The target is a gammaproteobacterial protein containing a transcription-repair-coupling factor C-terminal domain, with this sequence: MPDVHTRLIMYKRIANAPSLQALDDIQVEMIDRFGLLPEQAEALIKTTELKLKATPLKIRKINFGAQGGYILFDEQGTIEPLKIVNLIQMQPSHYKLDGQNKLQLLLELPSFSERCQALETLLAQLSR

Our starting design is a 63-residue minibinder: DEDEEEEEEVLILLAALGDPDLDPEERKAIAERLFAALGIEDEEEIENYVSLMASLFGPNAVN

Predicted complex (target, then binder):
């Protein structure tokens, strides 16, 4: 298998990507060099992307399952409280605040794709 | 080939994280081994990755 060493370096670069732009550049380079990626490598890329989007929001923990889940924020959080209130008011059947720093998702999330989409949507709303 | 074996190990560990039959201790051990192989040594960063991957791949993470 040609370029196995290079692919391994790329997996390490993905996991250690310092920004979304760096991650995107790595992904483009991998597709250009290797074509289709293993399903697990694509999962690593998506997971890293979501981590990078969550980091600026000072999210301490994400805990999802098939029945929904929660996101736990740092108590000194970066997110404006009005953003959280607006999110809940716009979609009260999907989100609930539990205490000061725990946002519950009241969604059925049975698949990896649905969990990724839900998290991506939430992080985008909170980053505005 | 040593690099081929390492790449296969990384891919096998990634796939194993999604196994619904793993108990929490096995999943944590697999994740720690995976991220060490990926060059992530910061304990807090490893914990964040483990939690996120368990949420994205795991069968049920109810509160």
């Amino acid at each position: 298998m040609p370029d196995v060493h290079t692919r391994l370096i790329m997996y390490k670069r993905i996991a250690n990507a310092p920004s979304l732009q760096a991650l995107d550049d790595i992904q483009v380079e991998m597709i250009d060099r290797f074509g289709l990626l293993p399903e697990q490598a694509e999962a690593l890329i998506k997971t890293t992307e979501l981590k990078l989007k969550a980091t600026p929001l000072k999210i301490r923990k994400i805990n999802f399952g098939a029945q929904g889940g929660y996101i736990l924020f740092d108590e000194q959080g970066t997110i404006e409280p009005l953003k959280i209130v607006n999110l809940i008011q716009m979609q009260p059947s999907h989100y609930k605040l539990d205490g000061q720093n725990k946002l519950q998702l009241l969604l059925e999330l049975p698949s990896f794709s649905e969990r990724c989409q839900a998290l991506e949507t939430l992080l985008a709303q909170l980053s505005r | 080939d040593e690099d081929e074996e390492e790449e296969e190990e990384v891919l096998i560990l990634l796939a194993a994280l999604g196994d619904p039959d793993l108990d929490p201790e096995e999943r944590k051990a697999i994740a720690e081994r995976l991220f060490a192989a990926l060059g992530i040594e910061d304990e807090e960063e490893i914990e964040n990755y483990v939690s996120l991957m368990a949420s994205l791949f795991g069968p049920n993470a109810v509160n």

The site is mostly helical. The binder's first helix lies against target V4, L8 and Y11, and its second reaches target A15 and L44. Its third helix sets L56 among target T47, L50, F112, R115 and C116, and hydrogen-bonds to a target strand at I62 and F64. All the structures and binding changes we discuss are computed, not measured. Each variant is built on the best design so far, the incumbent, and compared with it.

We begin with M53W in the binder's third helix, and predicted affinity is essentially unchanged. Methionine rests against target T47, while tryptophan reaches A43 as well. The extra reach brings no evident benefit, so methionine stays.

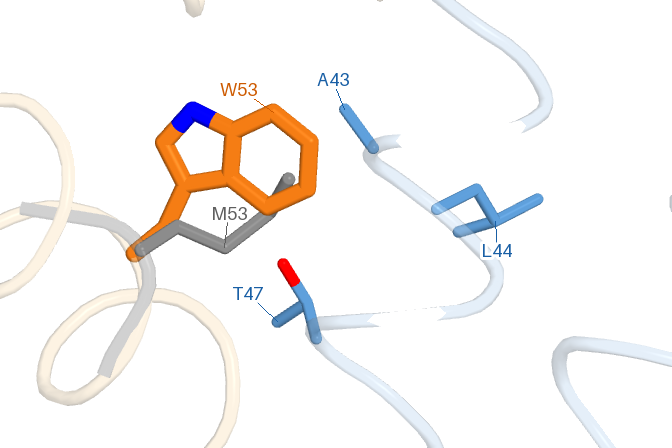
M53W beside target A43, L44 and T47, with the old side chain gray, the new one orange and target residues blue. In every panel, a dashed line is a polar contact in that particular model; the text goes by what most predictions agree on, which may be fewer bonds.

Next come E7L and M53I, which together are predicted to stabilize the complex. In the first helix, E7 forms a salt bridge with target R7 and a hydrogen bond with Y11. Leucine gives up those bonds, still touches target V4, R7 and Y11, and adds L8. Isoleucine at 53 simply keeps the contact with target T47. A nonpolar side chain may suit the patch around position 7, though neither change is tested alone. This variant becomes the incumbent.

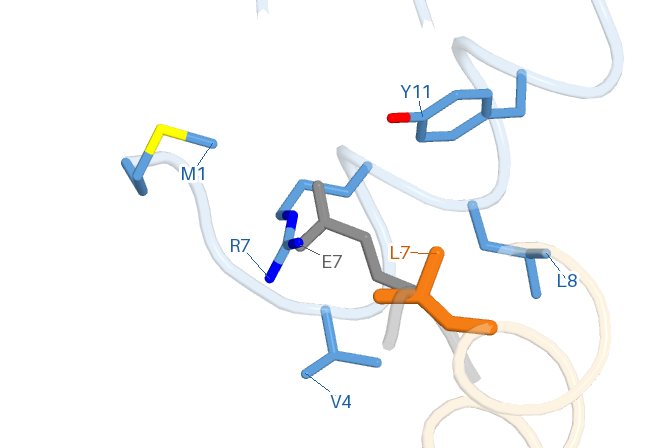
E7L among target V4, R7, L8 and Y11.

In the binder's tail, V62G leaves predicted affinity about where it was. Valine only grazes target G68 and G69, so there is presumably little to lose. Glycine makes a backbone hydrogen bond with target F64 instead, and the incumbent stands.

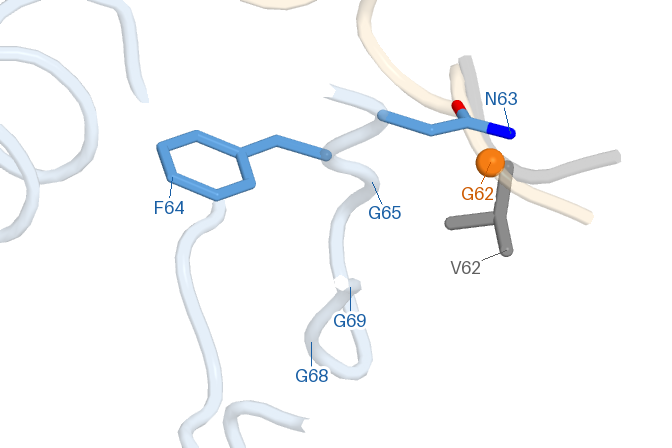
V62G near target N63, F64, G65, G68 and G69.

I40V, in the loop after the second helix, is expected to enhance affinity. Both side chains sit against target A15. With valine, however, binder F35 reaches target A15 and L44, and binder Y49 hydrogen-bonds to the A15 backbone, although binder L56 loses touch with target T47. Perhaps the smaller residue lets its neighbors settle closer. We carry V40 forward.

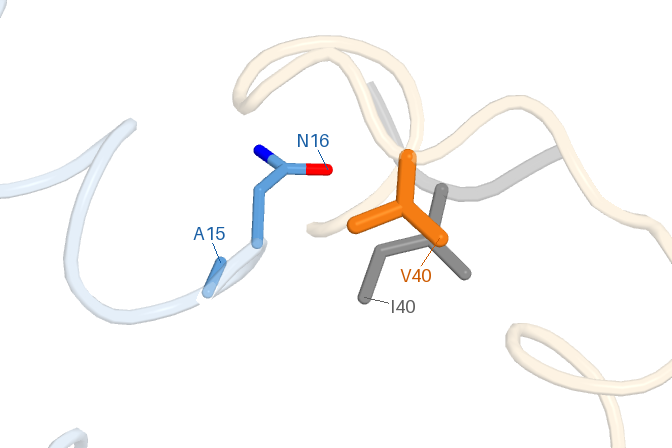
I40V beside target A15 and N16.

Pairing D3E with V62G makes no appreciable difference to the calculation. Either acid hydrogen-bonds to target H5 and touches L8, with the longer glutamate also leaning on H5. Position 62 trades a glancing contact with target P110 for equally faint ones with N63 and F64. Neither change is kept.

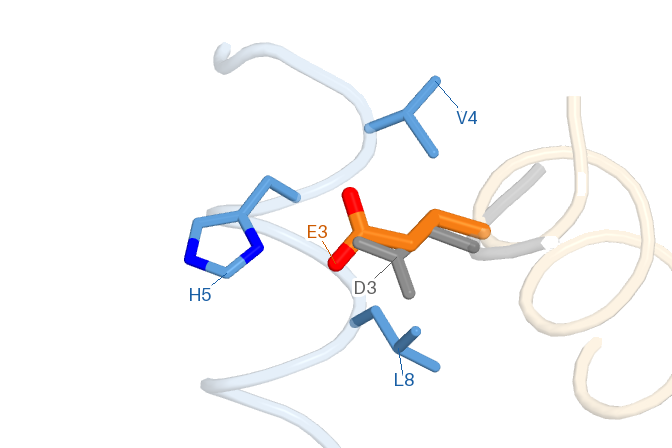
D3E with target V4, H5 and L8.

With E4L in the first helix, predicted affinity holds steady. Leucine sits more fully against target V4, which glutamate only brushes, and binder D3 gains contact with target H5. This added contact seems to matter little, and E4 remains.

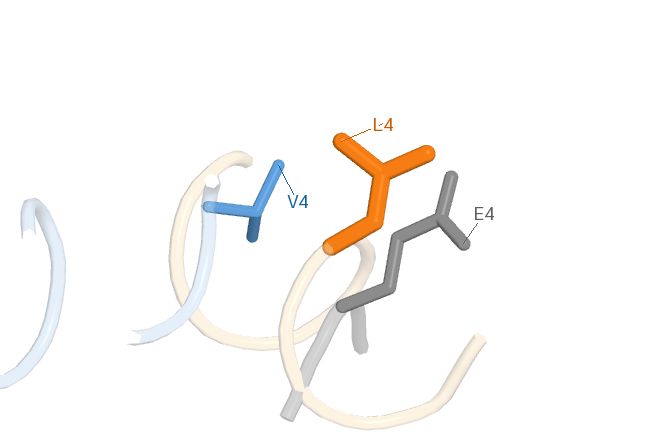
E4L next to target V4.

Now take Y49L with G58N, a pair strongly favored by the calculation. In the third helix, tyrosine contacts target T47, T48 and K51 and hydrogen-bonds to T48 and the A15 backbone. Leucine retains only K51. Just past that helix, G58 merely skims target R115, whereas asparagine hydrogen-bonds to the target's F64 backbone, lies against G65 and bonds to R115 through its own backbone.

Nearby, binder S51 gains a hydrogen bond to the target's I62 backbone, and binder L56 regains target T47 and bonds to R115, while binder S55 and P59 give up some contacts. The pair may seat this end of the binder better along the strand, but we cannot divide the credit. Both changes enter the incumbent.

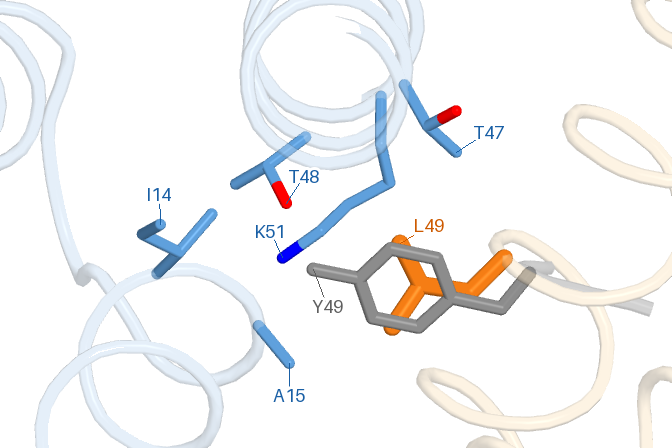
Y49L with target A15, T47, T48 and K51.

On this background, V62G is predicted to destabilize the complex. Valine now lies against target N63 and F64. Glycine exchanges those contacts for a backbone hydrogen bond with target G68, and binder L56 loses target T47. A previously neutral change apparently becomes costly once the side chain has a surface to rest on. We keep valine.

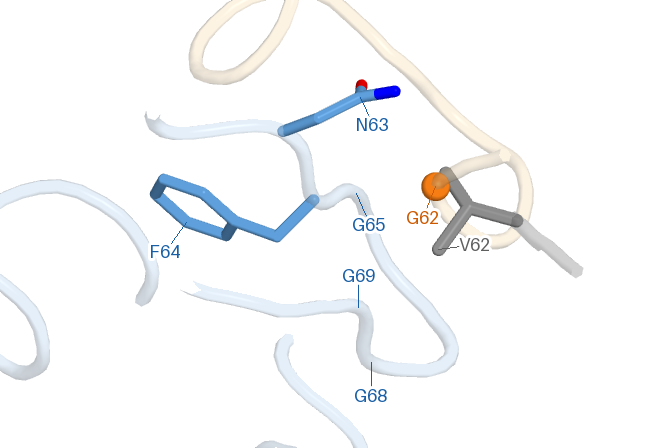
V62G alongside target N63, F64, G65, G68 and G69.

Back in the first helix, L14F is neither favored nor disfavored by the calculation. Leucine touches target Q40, and phenylalanine extends to Y11 and L44 too. The contacts do not explain why this brings no gain, and the incumbent is unchanged.

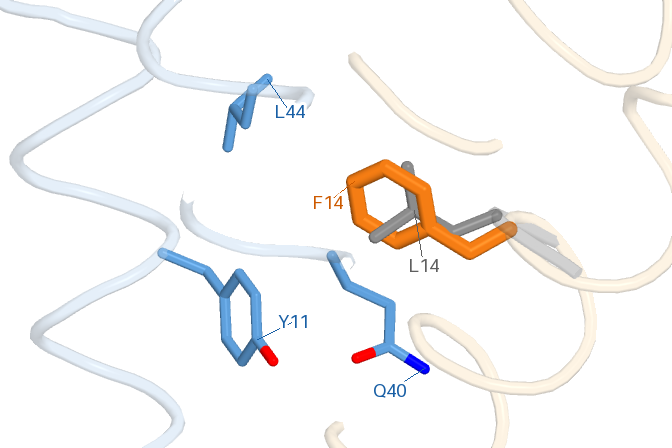
L14F with target Y11, Q40 and L44.

Combining E6N and L7V is expected to reduce affinity. Neutral asparagine still touches target L8 but loses glutamate's salt bridge to K12. The shorter valine keeps target V4 and L8 but no longer reaches R7 or Y11. Either loss could be responsible, and we retain E6 and L7.

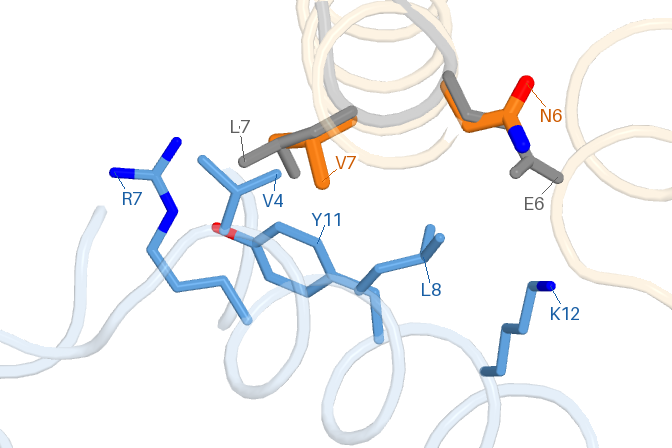
L7V and E6N facing target V4, R7, L8, Y11 and K12.

When D3E and V62G are made in the present incumbent, predicted affinity is lower. Glutamate again preserves the hydrogen bond to target H5, but glycine has no stable contact to replace valine's, and binder A61 loses target Q67. Since V62G alone is also disfavored here, the tail is the likelier cause. The pair is set aside.

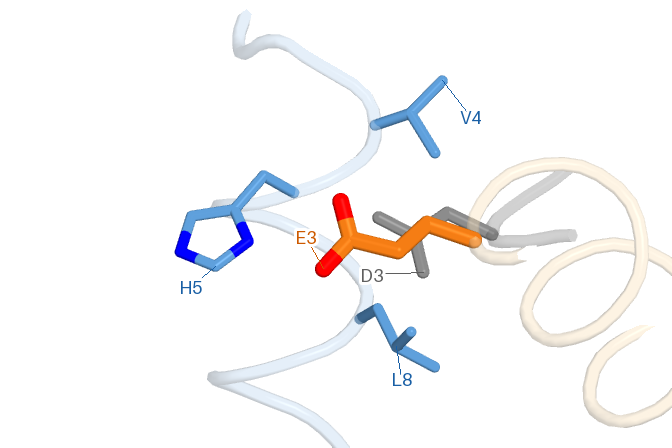
D3E near target V4, H5 and L8.

V10L, in the first helix, is disfavored by the calculation. Valine contacts target Y11, whereas leucine meets L8 instead. Binder V62 also picks up target Y70, but the new contacts apparently do not make up for leaving the Y11 ring. V10 stays.

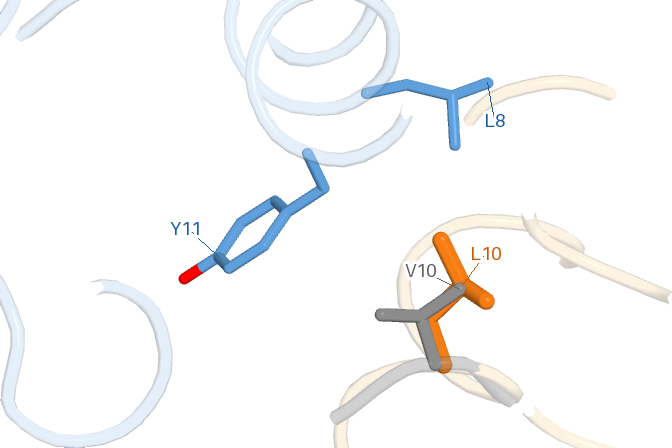
V10L beside target L8 and Y11.

In the third helix, L56E is predicted to destabilize the complex greatly. Glutamate hydrogen-bonds to target T47 and still touches F112, but loses leucine's packing against L50, R115 and C116. Binder N58 and N60 also lose backbone hydrogen bonds to target R115 and A66, respectively. Placing a charge in this largely nonpolar pocket is probably expensive, and leucine is retained.

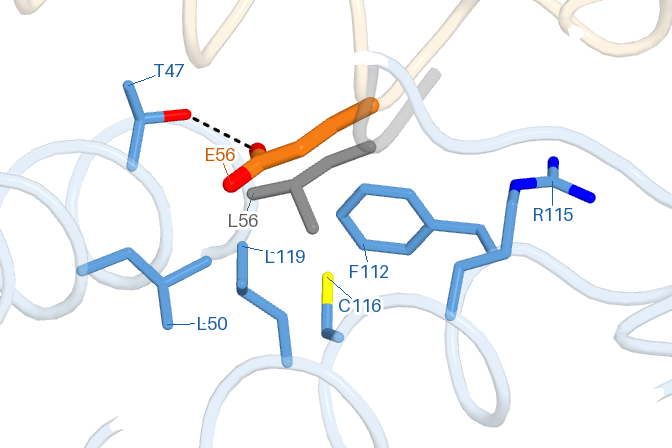
L56E among target T47, L50, F112, R115, C116 and L119.

With L52P and L56D together, predicted affinity is far lower. L52 ordinarily nestles against target L50, K51 and I62, but now neither changed position holds a lasting contact. The binder shifts, and its S51 and S55 lose hydrogen bonds to the target strand. Proline may distort the helix, and aspartate brings charge to the pocket, so both could contribute. We keep neither.

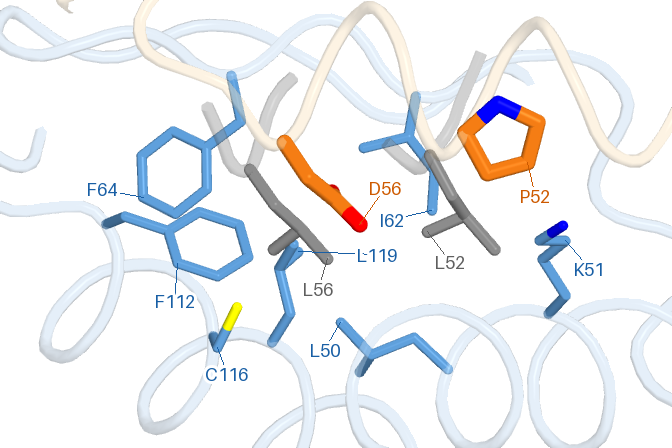
L56D and L52P with target L50, K51, I62, F64, F112 and C116.

The calculation strongly disfavors L38Q with N60Y. In the incumbent, L38 of the second helix fits among target Y11, K12, A15 and L44, while N60 in the tail makes a backbone hydrogen bond with target A66. The variant cannot be placed reliably on the target, so its contacts are unknown. A polar residue in leucine's place is a plausible problem, as is the bulky tyrosine. The incumbent stands.

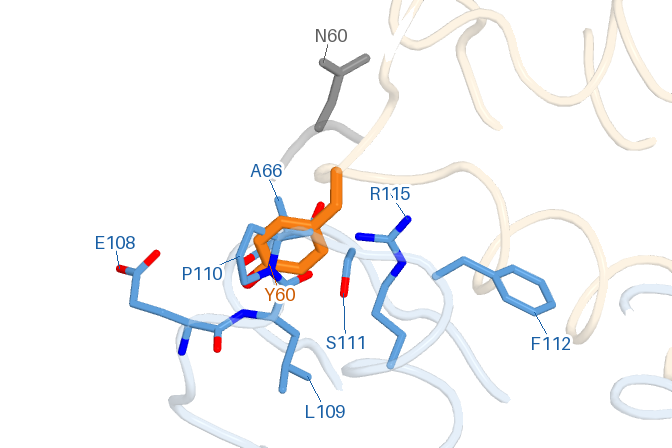
N60Y, overlaid on the incumbent's pose, near target A66, P110, F112 and R115.

L56F is expected to reduce affinity sharply. Phenylalanine touches the same target residues as leucine, plus K46, but the backbone hydrogen bond to R115 disappears. Binder F57 also loses target F112, and binder S55 loses its bond to the target's I62 backbone. This suggests that the pocket selects for size and shape as well as nonpolar character. L56 stays.

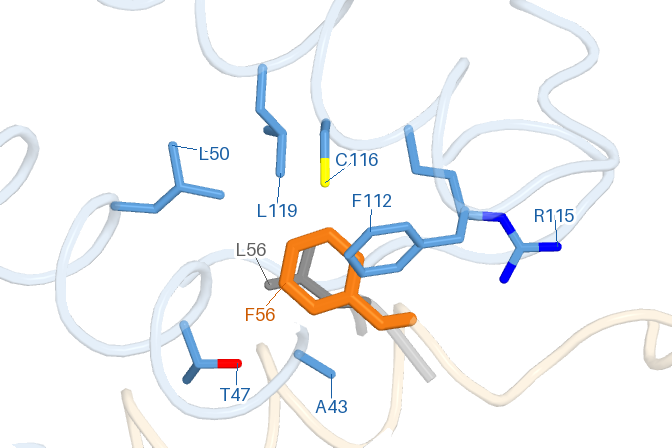
L56F among target A43, T47, L50, F112, R115 and C116.

In the tail, N60T with A61Y is predicted to destabilize the complex. Threonine touches target A66 but lacks asparagine's backbone hydrogen bond to it, and tyrosine contacts target Q67 just as alanine does. Binder N58 and V62 both lose their hold on target F64, suggesting that the pair unsettles the tail. Neither change is adopted.

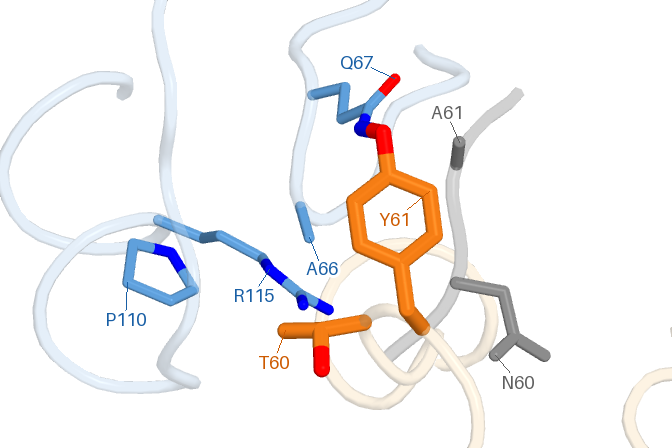
N60T and A61Y with target A66, Q67, P110 and R115.

The best design overall therefore carries E7L, I40V, Y49L, M53I and G58N. Its interface is modelled with confidence, and its predicted affinity is far higher than that of the starting design. Here is its sequence: DEDEEELEEVLILLAALGDPDLDPEERKAIAERLFAALGVEDEEEIENLVSLIASLFNPNAVN

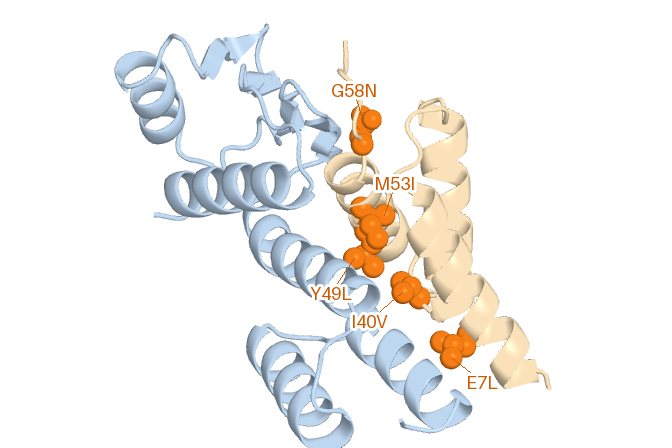
The final complex, with the target pale blue, the binder pale orange and side chains that differ from the start as orange spheres.

So what does this target want from a binder? The predictions favor nonpolar side chains of the appropriate size against its helices. The clearest case is binder L56 in the pocket by target L50, F112 and C116, flanked by binder L52 and F57. Around target Y11 and A15, the favored design uses L7, V10 and L38, with a small valine at 40, while binder E6 offers an acid to target K12. Along the target strand and its loop, it uses hydrogen bonds from binder S51, S55, N58 and N60, together with valine at 62. Bear in mind that L7 is favored in company with I53, and N58 with L49.

The predictions argue against an acid or an aromatic ring at 56, leucine at 10, and glycine at 62 once the tail is seated. They also disfavor the paired changes that shorten 6 and 7, put proline in the third helix, make 38 polar or remodel 60 and 61. Simply reaching more target surface from 4, 14 or 53 brings no predicted gain.